# Tuning a minibinder to a phage head closure protein

A loop tyrosine, lying against the middle helix of an 88-residue minibinder, is a landmark of this site on the phage head closure protein from Tissierellia. The structures and binding effects described here, however plausible, are computed rather than measured.

Target sequence: MTYDCEVLLIKAVNAVDEGGDTIQTETERSVLASKLDYRSKEFYQAFTNGLKPSITFAVNKYEYDNERVLKFEDDRYKIIDVYPVKAKDESEFESLALLCEAVV

Starting binder sequence: SFNDLSPEEKNKFYREAVKFHVDAAMKAMKELTKPGVSKEEQNRLLLIIMNRMQAAVDNLPEEPDPAADEILEEGFKKLEEVLKEVLQ

Backbone model:
């Protein structure tokens, strides 16, 4: 697995203004990732006709802190699912898959 | 360490991973069949289902495990049923 992509993990953080109202800001954190490819193109094509574009990234699990959004090549994506990548050795055991859906 | 696990311990780990992913896919299938699911939520749920079933396949042990195979077959059977409902 080659970690040759950069993603910006985005976290919304809450702050309180002078009036006591909650406001939202964002932080960005750069992480190396790998694009995961679908293994069965035929199965995937039967599903994906008409679906929004999606990308799945693998990141080191210690680099992920429950972010819900990331940027990749200046486009925003929602992280809609998180799950462990198959453990074939110790390095793969430490990876998470992030299923990302393009933001309209 | 995962590499220190016996072959039986590795197969149990993979079987539990298969079940974990199939269960997540089946949960998303259940949500998909609820009344009032928007087109946008359909899209999201189908992406989750597809990716979780694919993750389940990726976690099959190299040596055949009938328990893992049965879990996966149940997931694909349910998916086929749901697809017939949604794509019609």
């Amino acid at each position: 697995m080659t970690y040759d992509c950069e993603v910006l993990l985005i976290k919304a953080v809450n702050a309180v203004d002078e009036g006591g109202d909650t406001i939202q800001t964002e932080t960005e954190r750069s992480v190396l990732a790998s694009k995961l490819d679908y293994r069965s193109k035929e199965f995937y094509q039967a599903f994906t006709n008409g679906l929004k574009p999606s990308i799945t990234f693998a990141v080191n699990k210690y680099e992920y802190d429950n972010e819900r959004v990331l940027k990749f090549e200046d486009d925003r994506y929602k992280i809609i699912d998180v799950y462990p990548v198959k453990a074939k050795d110790e390095s793969e055991f430490e990876s998470l898959a992030l299923l990302c859906e393009a933001v309209v | 360490s995962f590499n220190d696990l016996s072959p039986e311990e590795k197969n149990k780990f993979y079987r539990e991973a298969v079940k974990f992913h199939v269960d997540a896919a089946m949960k998303a299938m259940k949500e998909l069949t609820k009344p009032g699911v928007s087109k946008e939520e359909q899209n999201r749920l189908l992406l989750i289902i597809m990716n979780r079933m694919q993750a389940a396949v990726d976690n099959l042990p190299e040596e055949p495990d009938p328990a893992a195979d049965e879990i996966l077959e149940e997931g694909f059977k349910k998916l086929e049923e749901v697809l017939k409902e949604v794509l019609q």

That tyrosine is the target's Y38. Binder helix 2 supplies most of the starting interface, with help from helices 1 and 3. Each step makes one or two substitutions in the template, meaning the best binder so far.

## Step 1: Y14F and L47R

Problem: Do Y14F and L47R improve binding, or are they a liability?

Solution: They are a predicted liability. Without its hydroxyl, binder position 14 loses a hydrogen bond to the backbone of target A87. The new arginine forms a salt bridge with target E101 but brings charge against nonpolar L51 and I80. Either substitution could be responsible, and neither is kept.

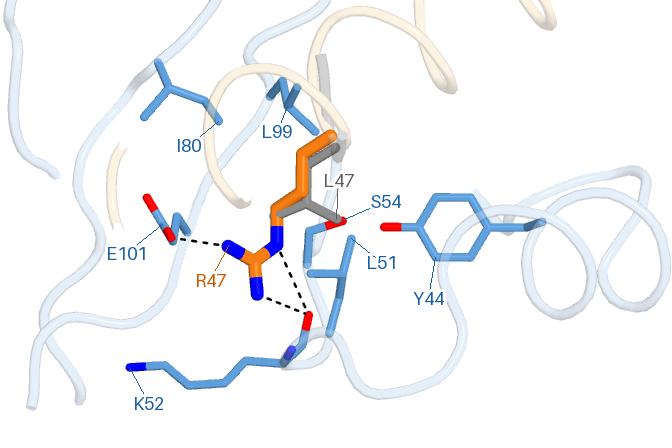
L47R near target L51, K52, I80 and E101, with the old side chain gray, the new one orange and target residues blue. The close-ups each come from a single predicted structure, whose polar contacts are dashed; some don't hold up in repeat predictions, and the text doesn't count them.

## Step 2: N43V

Problem: Following N43V, how does the binder compare with the template?

Solution: It is predicted to bind worse. The helix 2 asparagine rests against target L51 and K52, whereas valine keeps only L51. A branched, nonpolar side chain may suit this spot poorly.

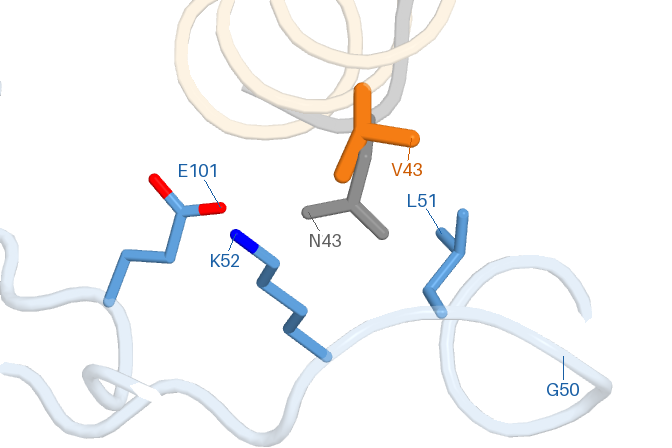
N43V beside target G50, L51, K52 and E101.

## Step 3: N43K

Problem: In deciding what to keep, should we expect N43K to bind worse than the template?

Solution: Yes, the prediction is worse. Lysine also loses target K52, perhaps because their positive charges repel. Farther away, binder Y14, D58 and N59 lose contacts with target K86.

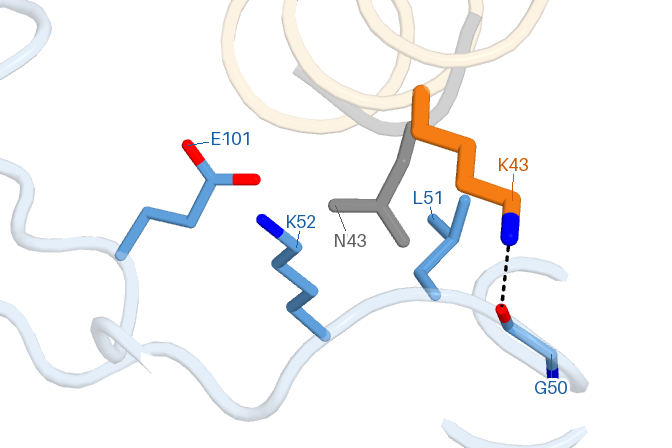
N43K with target L51, K52 and E101.

## Step 4: Q54E

Problem: What is the verdict on Q54E: tighter, looser or the same?

Solution: About the same, as modelled. Glutamate on helix 2 keeps target Y38 and adds R39 and S40, while binder F20 leaves target P84. The rearrangement brings no clear gain, so the template stands.

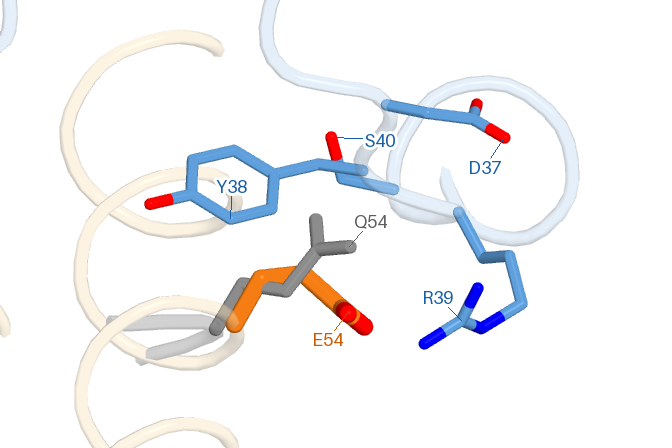
Q54E alongside target D37, Y38, R39 and S40.

## Step 5: S1N and I48M

Problem: Do S1N and I48M help binding or hinder it?

Solution: They are predicted to hinder it. The binder's first residue gives up its hydrogen bond to target E90, and position 48 keeps target D81 but loses nonpolar contact with I80. The two effects cannot be separated here.

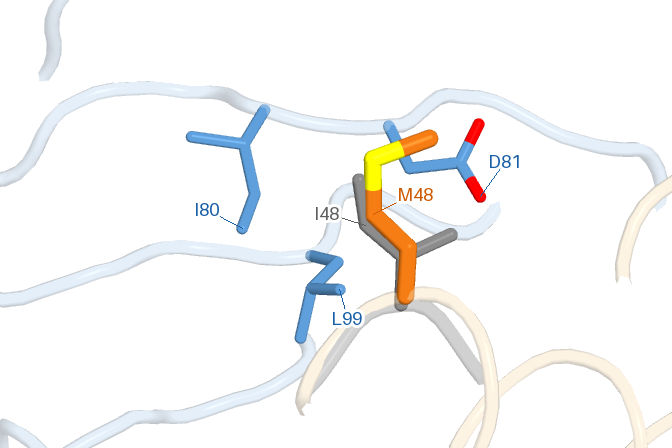
I48M near target I80, D81 and L99.

## Step 6: Q54M

Problem: With Q54M in place, how does binding compare with the template's?

Solution: Predicted binding is better. Glutamine touches only target Y38, while methionine also reaches F43 and Y44. Its flexible, nonpolar chain probably fits among these aromatic rings better than an amide does. Binder L47 also gains target T48. Q54M joins the template.

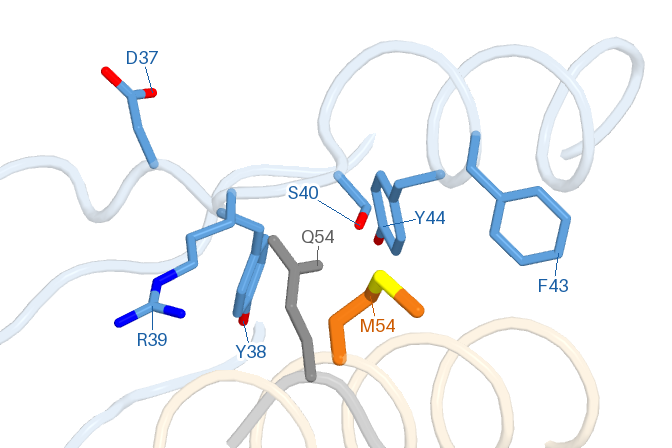
Q54M among target Y38, S40, F43 and Y44.

## Step 7: N43Y

Problem: Should the N43Y variant bind worse than the template?

Solution: Yes, it is expected to. In the current template, binder N43 hydrogen-bonds to target E101 and the K52 backbone. Tyrosine loses both bonds and touches only L51, suggesting that its ring is too bulky for this polar spot.

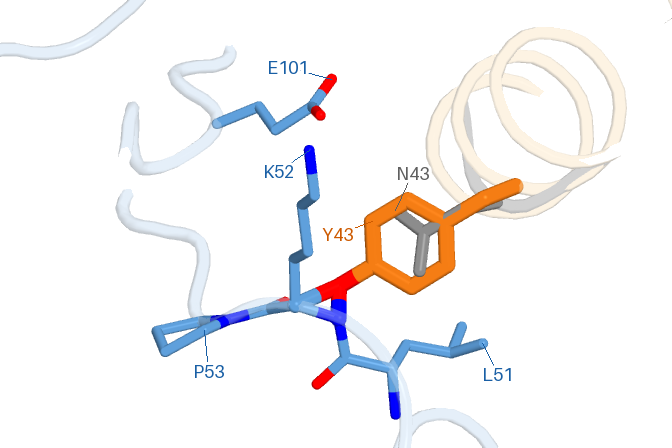
N43Y beside target L51, K52, P53 and E101.

## Step 8: N51Y and F76H

Problem: Is binding tighter, looser or the same with N51Y and F76H?

Solution: Far looser, by prediction, and the variant cannot be placed reliably on the target. In the template, binder N51 hydrogen-bonds to target Y38, T56 and Y83, while binder F76 lies against target F43. Tyrosine could crowd that network and histidine could weaken the aromatic contact, but neither is tested alone.

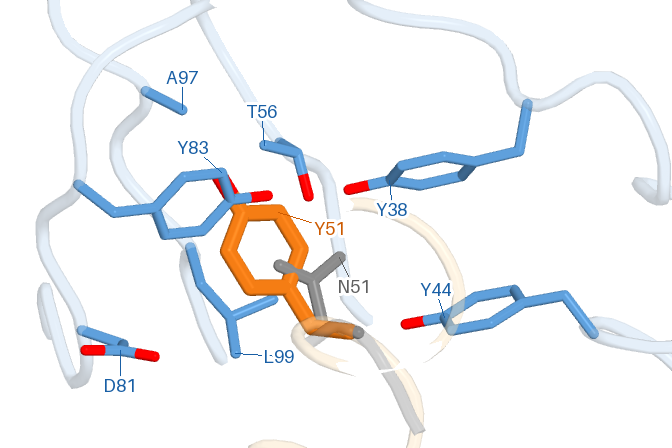
N51Y, overlaid on the earlier design's pose, among target Y38, T56, Y83 and L99.

## Step 9: N43S

Problem: Is N43S an improvement or a liability?

Solution: Neither; it is predicted to be neutral. Serine only grazes target L51, K52 and E101, so asparagine's hydrogen bonds appear dispensable. Being small and polar may matter more here. The template retains N43.

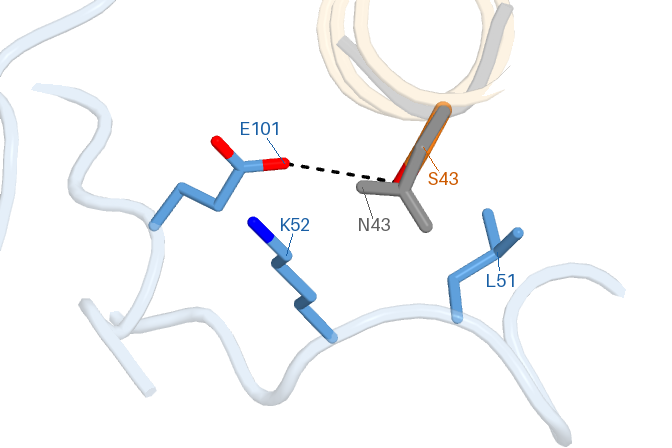
N43S near target L51, K52 and E101.

## Step 10: N43K

Problem: How does N43K compare with the template now that both carry M54?

Solution: It is predicted to bind far worse. Lysine loses the bonds to target K52 and E101 and scarcely reaches L51, while binder E40 loses its salt bridge to target K78. Since serine manages without those hydrogen bonds, lysine's length or charge is the likelier cause.

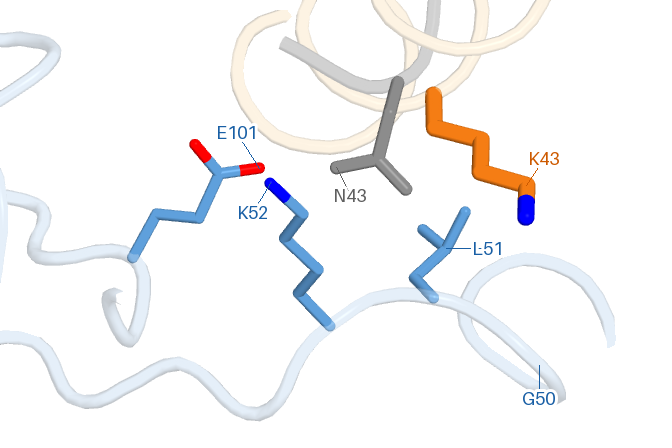
N43K alongside target G50, L51, K52 and E101.

## Step 11: N11E

Problem: Should we expect weaker binding from N11E?

Solution: No, predicted binding is about the same. Neither residue at this helix 1 position makes lasting contact with the target, which may be why the added charge matters little. The substitution is not kept.

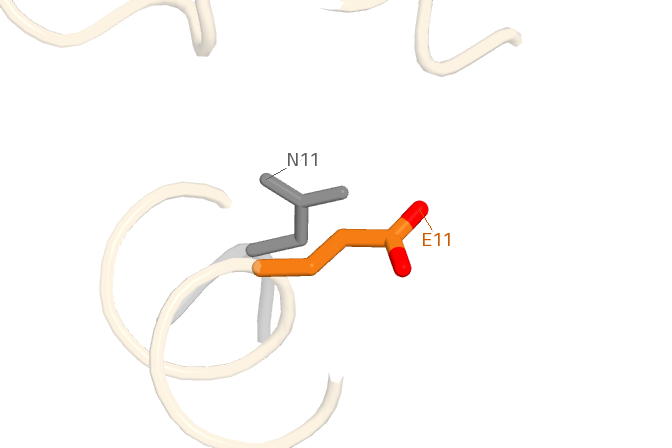
N11E, with no target residue near enough to be drawn.

## Step 12: R44H and M54S

Problem: What is the verdict on R44H with M54S: tighter, looser or the same?

Solution: Looser, as computed. Histidine keeps target I80 and adds a hydrogen bond to E101, but the short serine retains only Y38, giving up F43 and Y44. Binder N43 also parts from target K52. Losing the aromatic contacts is a plausible cause, though R44H may contribute.

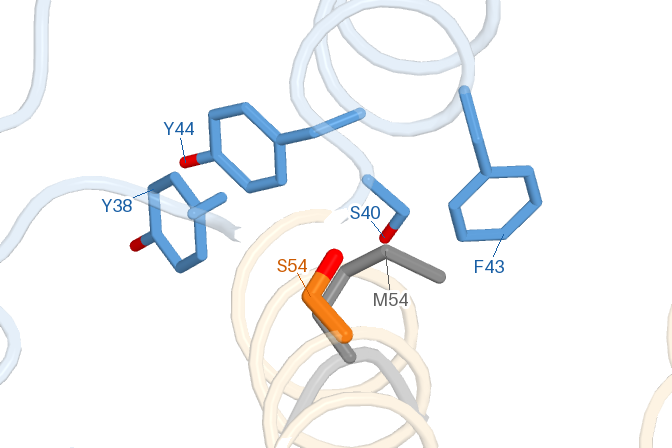
M54S among target Y38, S40, F43 and Y44.

## Step 13: L47K

Problem: Does L47K improve binding, or is it a liability?

Solution: It is a large predicted liability. Lysine gains a salt bridge to target E101 and a hydrogen bond to the K52 backbone, but loses T48 and S54, and binder N43 loses its hold on K52. As with arginine in step 1, the new bonds may not repay the cost of stripping water from a charge beside target L51 and I80.

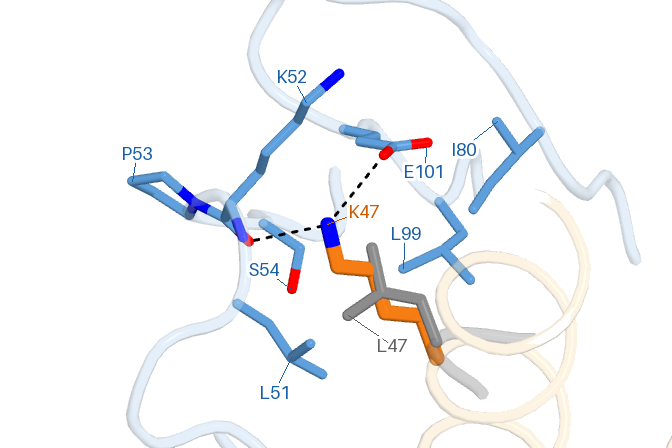
L47K near target L51, K52, S54, I80 and E101.

## Step 14: M54W

Problem: Following M54W, how does the binder fare against the template?

Solution: It is modelled to bind worse. Tryptophan lies along target D37, Y38 and R39, leaving F43 and Y44, and binder N51 loses its hydrogen bond to Y38. The large, rigid ring apparently cannot settle where methionine does.

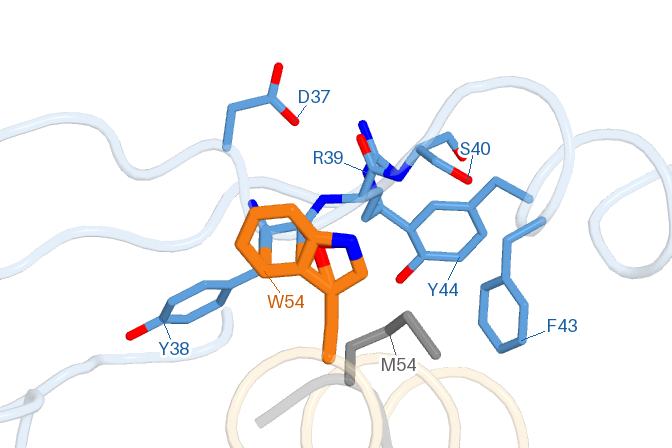
M54W with target D37, Y38, R39, F43 and Y44.

## Step 15: F2L and R44S

Problem: Should the variant with F2L and R44S bind worse than the template?

Solution: No, it is predicted to bind better. Binder position 2 only brushes target A87 with either residue. Position 44 trades contact with target I80 for a hydrogen bond to E101. That bond may help, but histidine makes one too in step 12, and the credit here belongs to the pair. Both substitutions join the template.

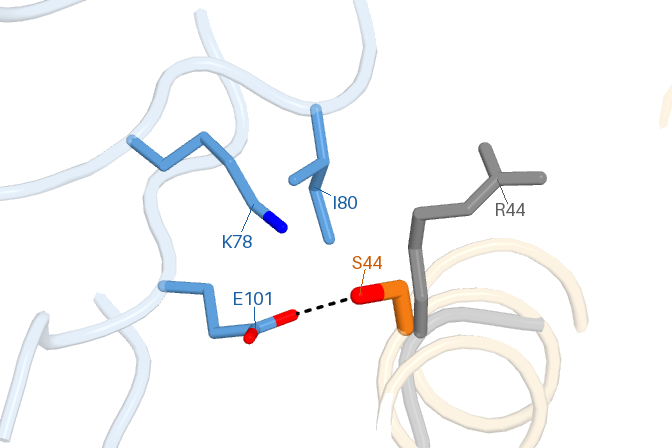
R44S beside target K78, I80 and E101.

## Step 16: L83W

Problem: Does L83W make binding tighter, looser or the same?

Solution: About the same, by prediction. The helix 3 leucine touches target F47, whereas tryptophan finds no stable partner. Binder M50 regains target T48, which may compensate. The template keeps L83.

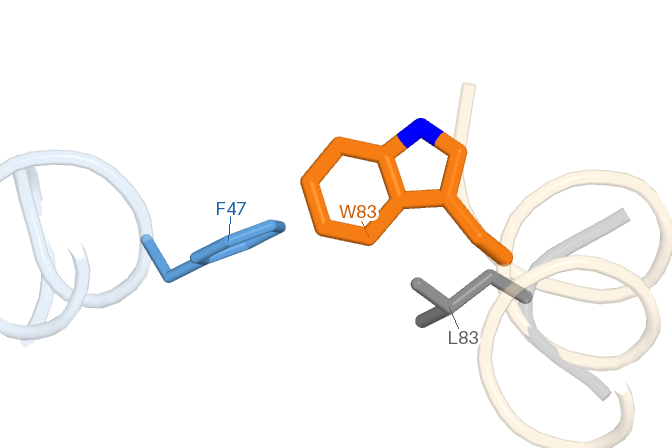
L83W near target F47.

## Step 17: L2A

Problem: Is L2A a help or a hindrance?

Solution: Neither; the computed effect is neutral. Alanine loses only a glancing contact with target A87, suggesting that this loop side chain contributes little. L2 stays.

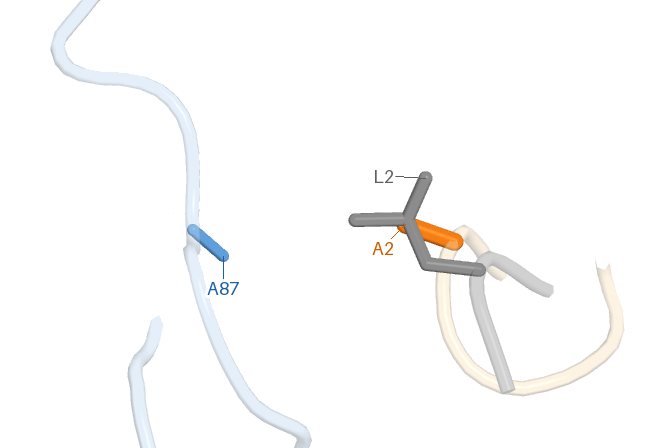
L2A near target A87.

## Step 18: L79E

Problem: After L79E, how does the binder compare with the template?

Solution: It is expected to bind better. By now, L79 on binder helix 3 has no lasting target contact. Glutamate rests against target Y44 and hydrogen-bonds to it, and binder L87 gains target F47. A carboxylate suits a tyrosine hydroxyl, and the gains seem to outweigh losses such as the bond from binder N51 to target Y38. L79E joins the template.

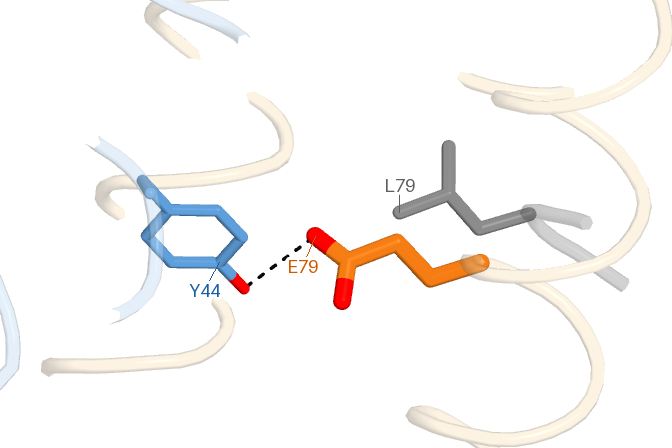
L79E beside target Y44.

## Step 19: M54R

Problem: In choosing what to keep, should we expect M54R to bind worse than the template?

Solution: Yes, the prediction is far worse. Arginine hydrogen-bonds to the backbone of target Y38 but abandons S40 and Y44. A charged group seems a poor replacement for methionine's nonpolar contact, so M54 stays.

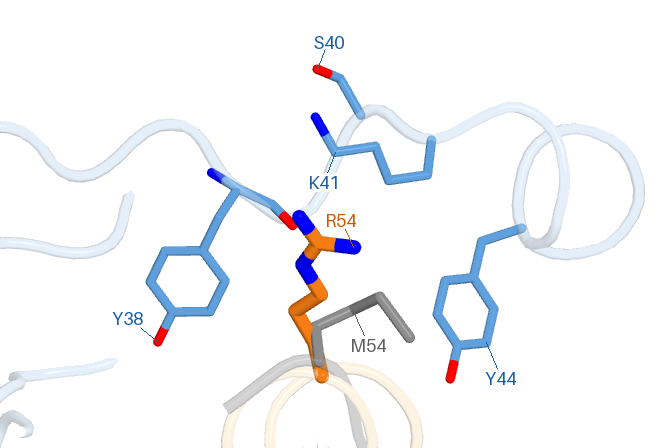
M54R among target Y38, S40, K41 and Y44.

## What this target wants from a binder

The best design is the template from step 18. It carries F2L, R44S, Q54M and L79E, has a confidently modelled interface, and is predicted to bind far better than the starting binder.

Final binder sequence: SLNDLSPEEKNKFYREAVKFHVDAAMKAMKELTKPGVSKEEQNSLLLIIMNRMMAAVDNLPEEPDPAADEILEEGFKKEEEVLKEVLQ

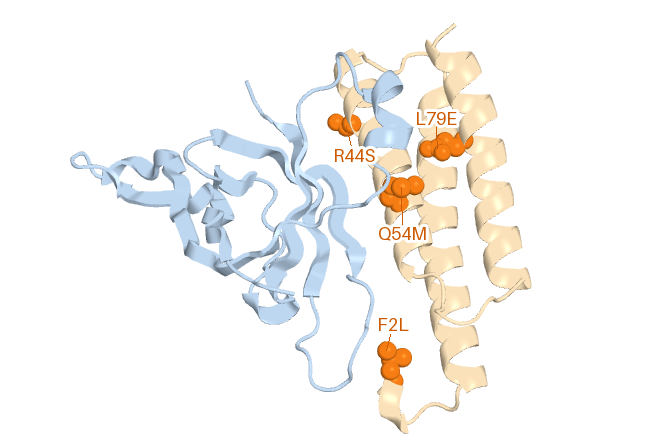
The whole final complex, with the target pale blue, the binder pale orange and side chains that differ from the start as orange spheres.

The predictions favor an interface carried by binder helix 2, with a flexible, nonpolar methionine at 54 spanning target Y38 and Y44, and leucine at 47 against target L51 and I80. They prefer a small polar residue, asparagine or serine, at 43 beside target K52. On helix 3, they favor glutamate at 79 as a partner for target Y44.

Paired substitutions give less direct support to serine at 44 beside target E101, isoleucine at 48 against target I80, asparagine at 51 bonding to target T56 and Y83, and tyrosine at 14 bonding to the backbone of target A87. Binder R52 retains a salt bridge to target D81, and binder M50 covers target Y44 and F47, though neither position is varied. Positions 2, 11 and 83 tolerate the replacements tried.

The predictions disfavor positive charge at 47, valine or large side chains at 43, and tryptophan or arginine at 54. On this surface, a new hydrogen bond or salt bridge is not expected to help when it costs a well-fitted nonpolar contact.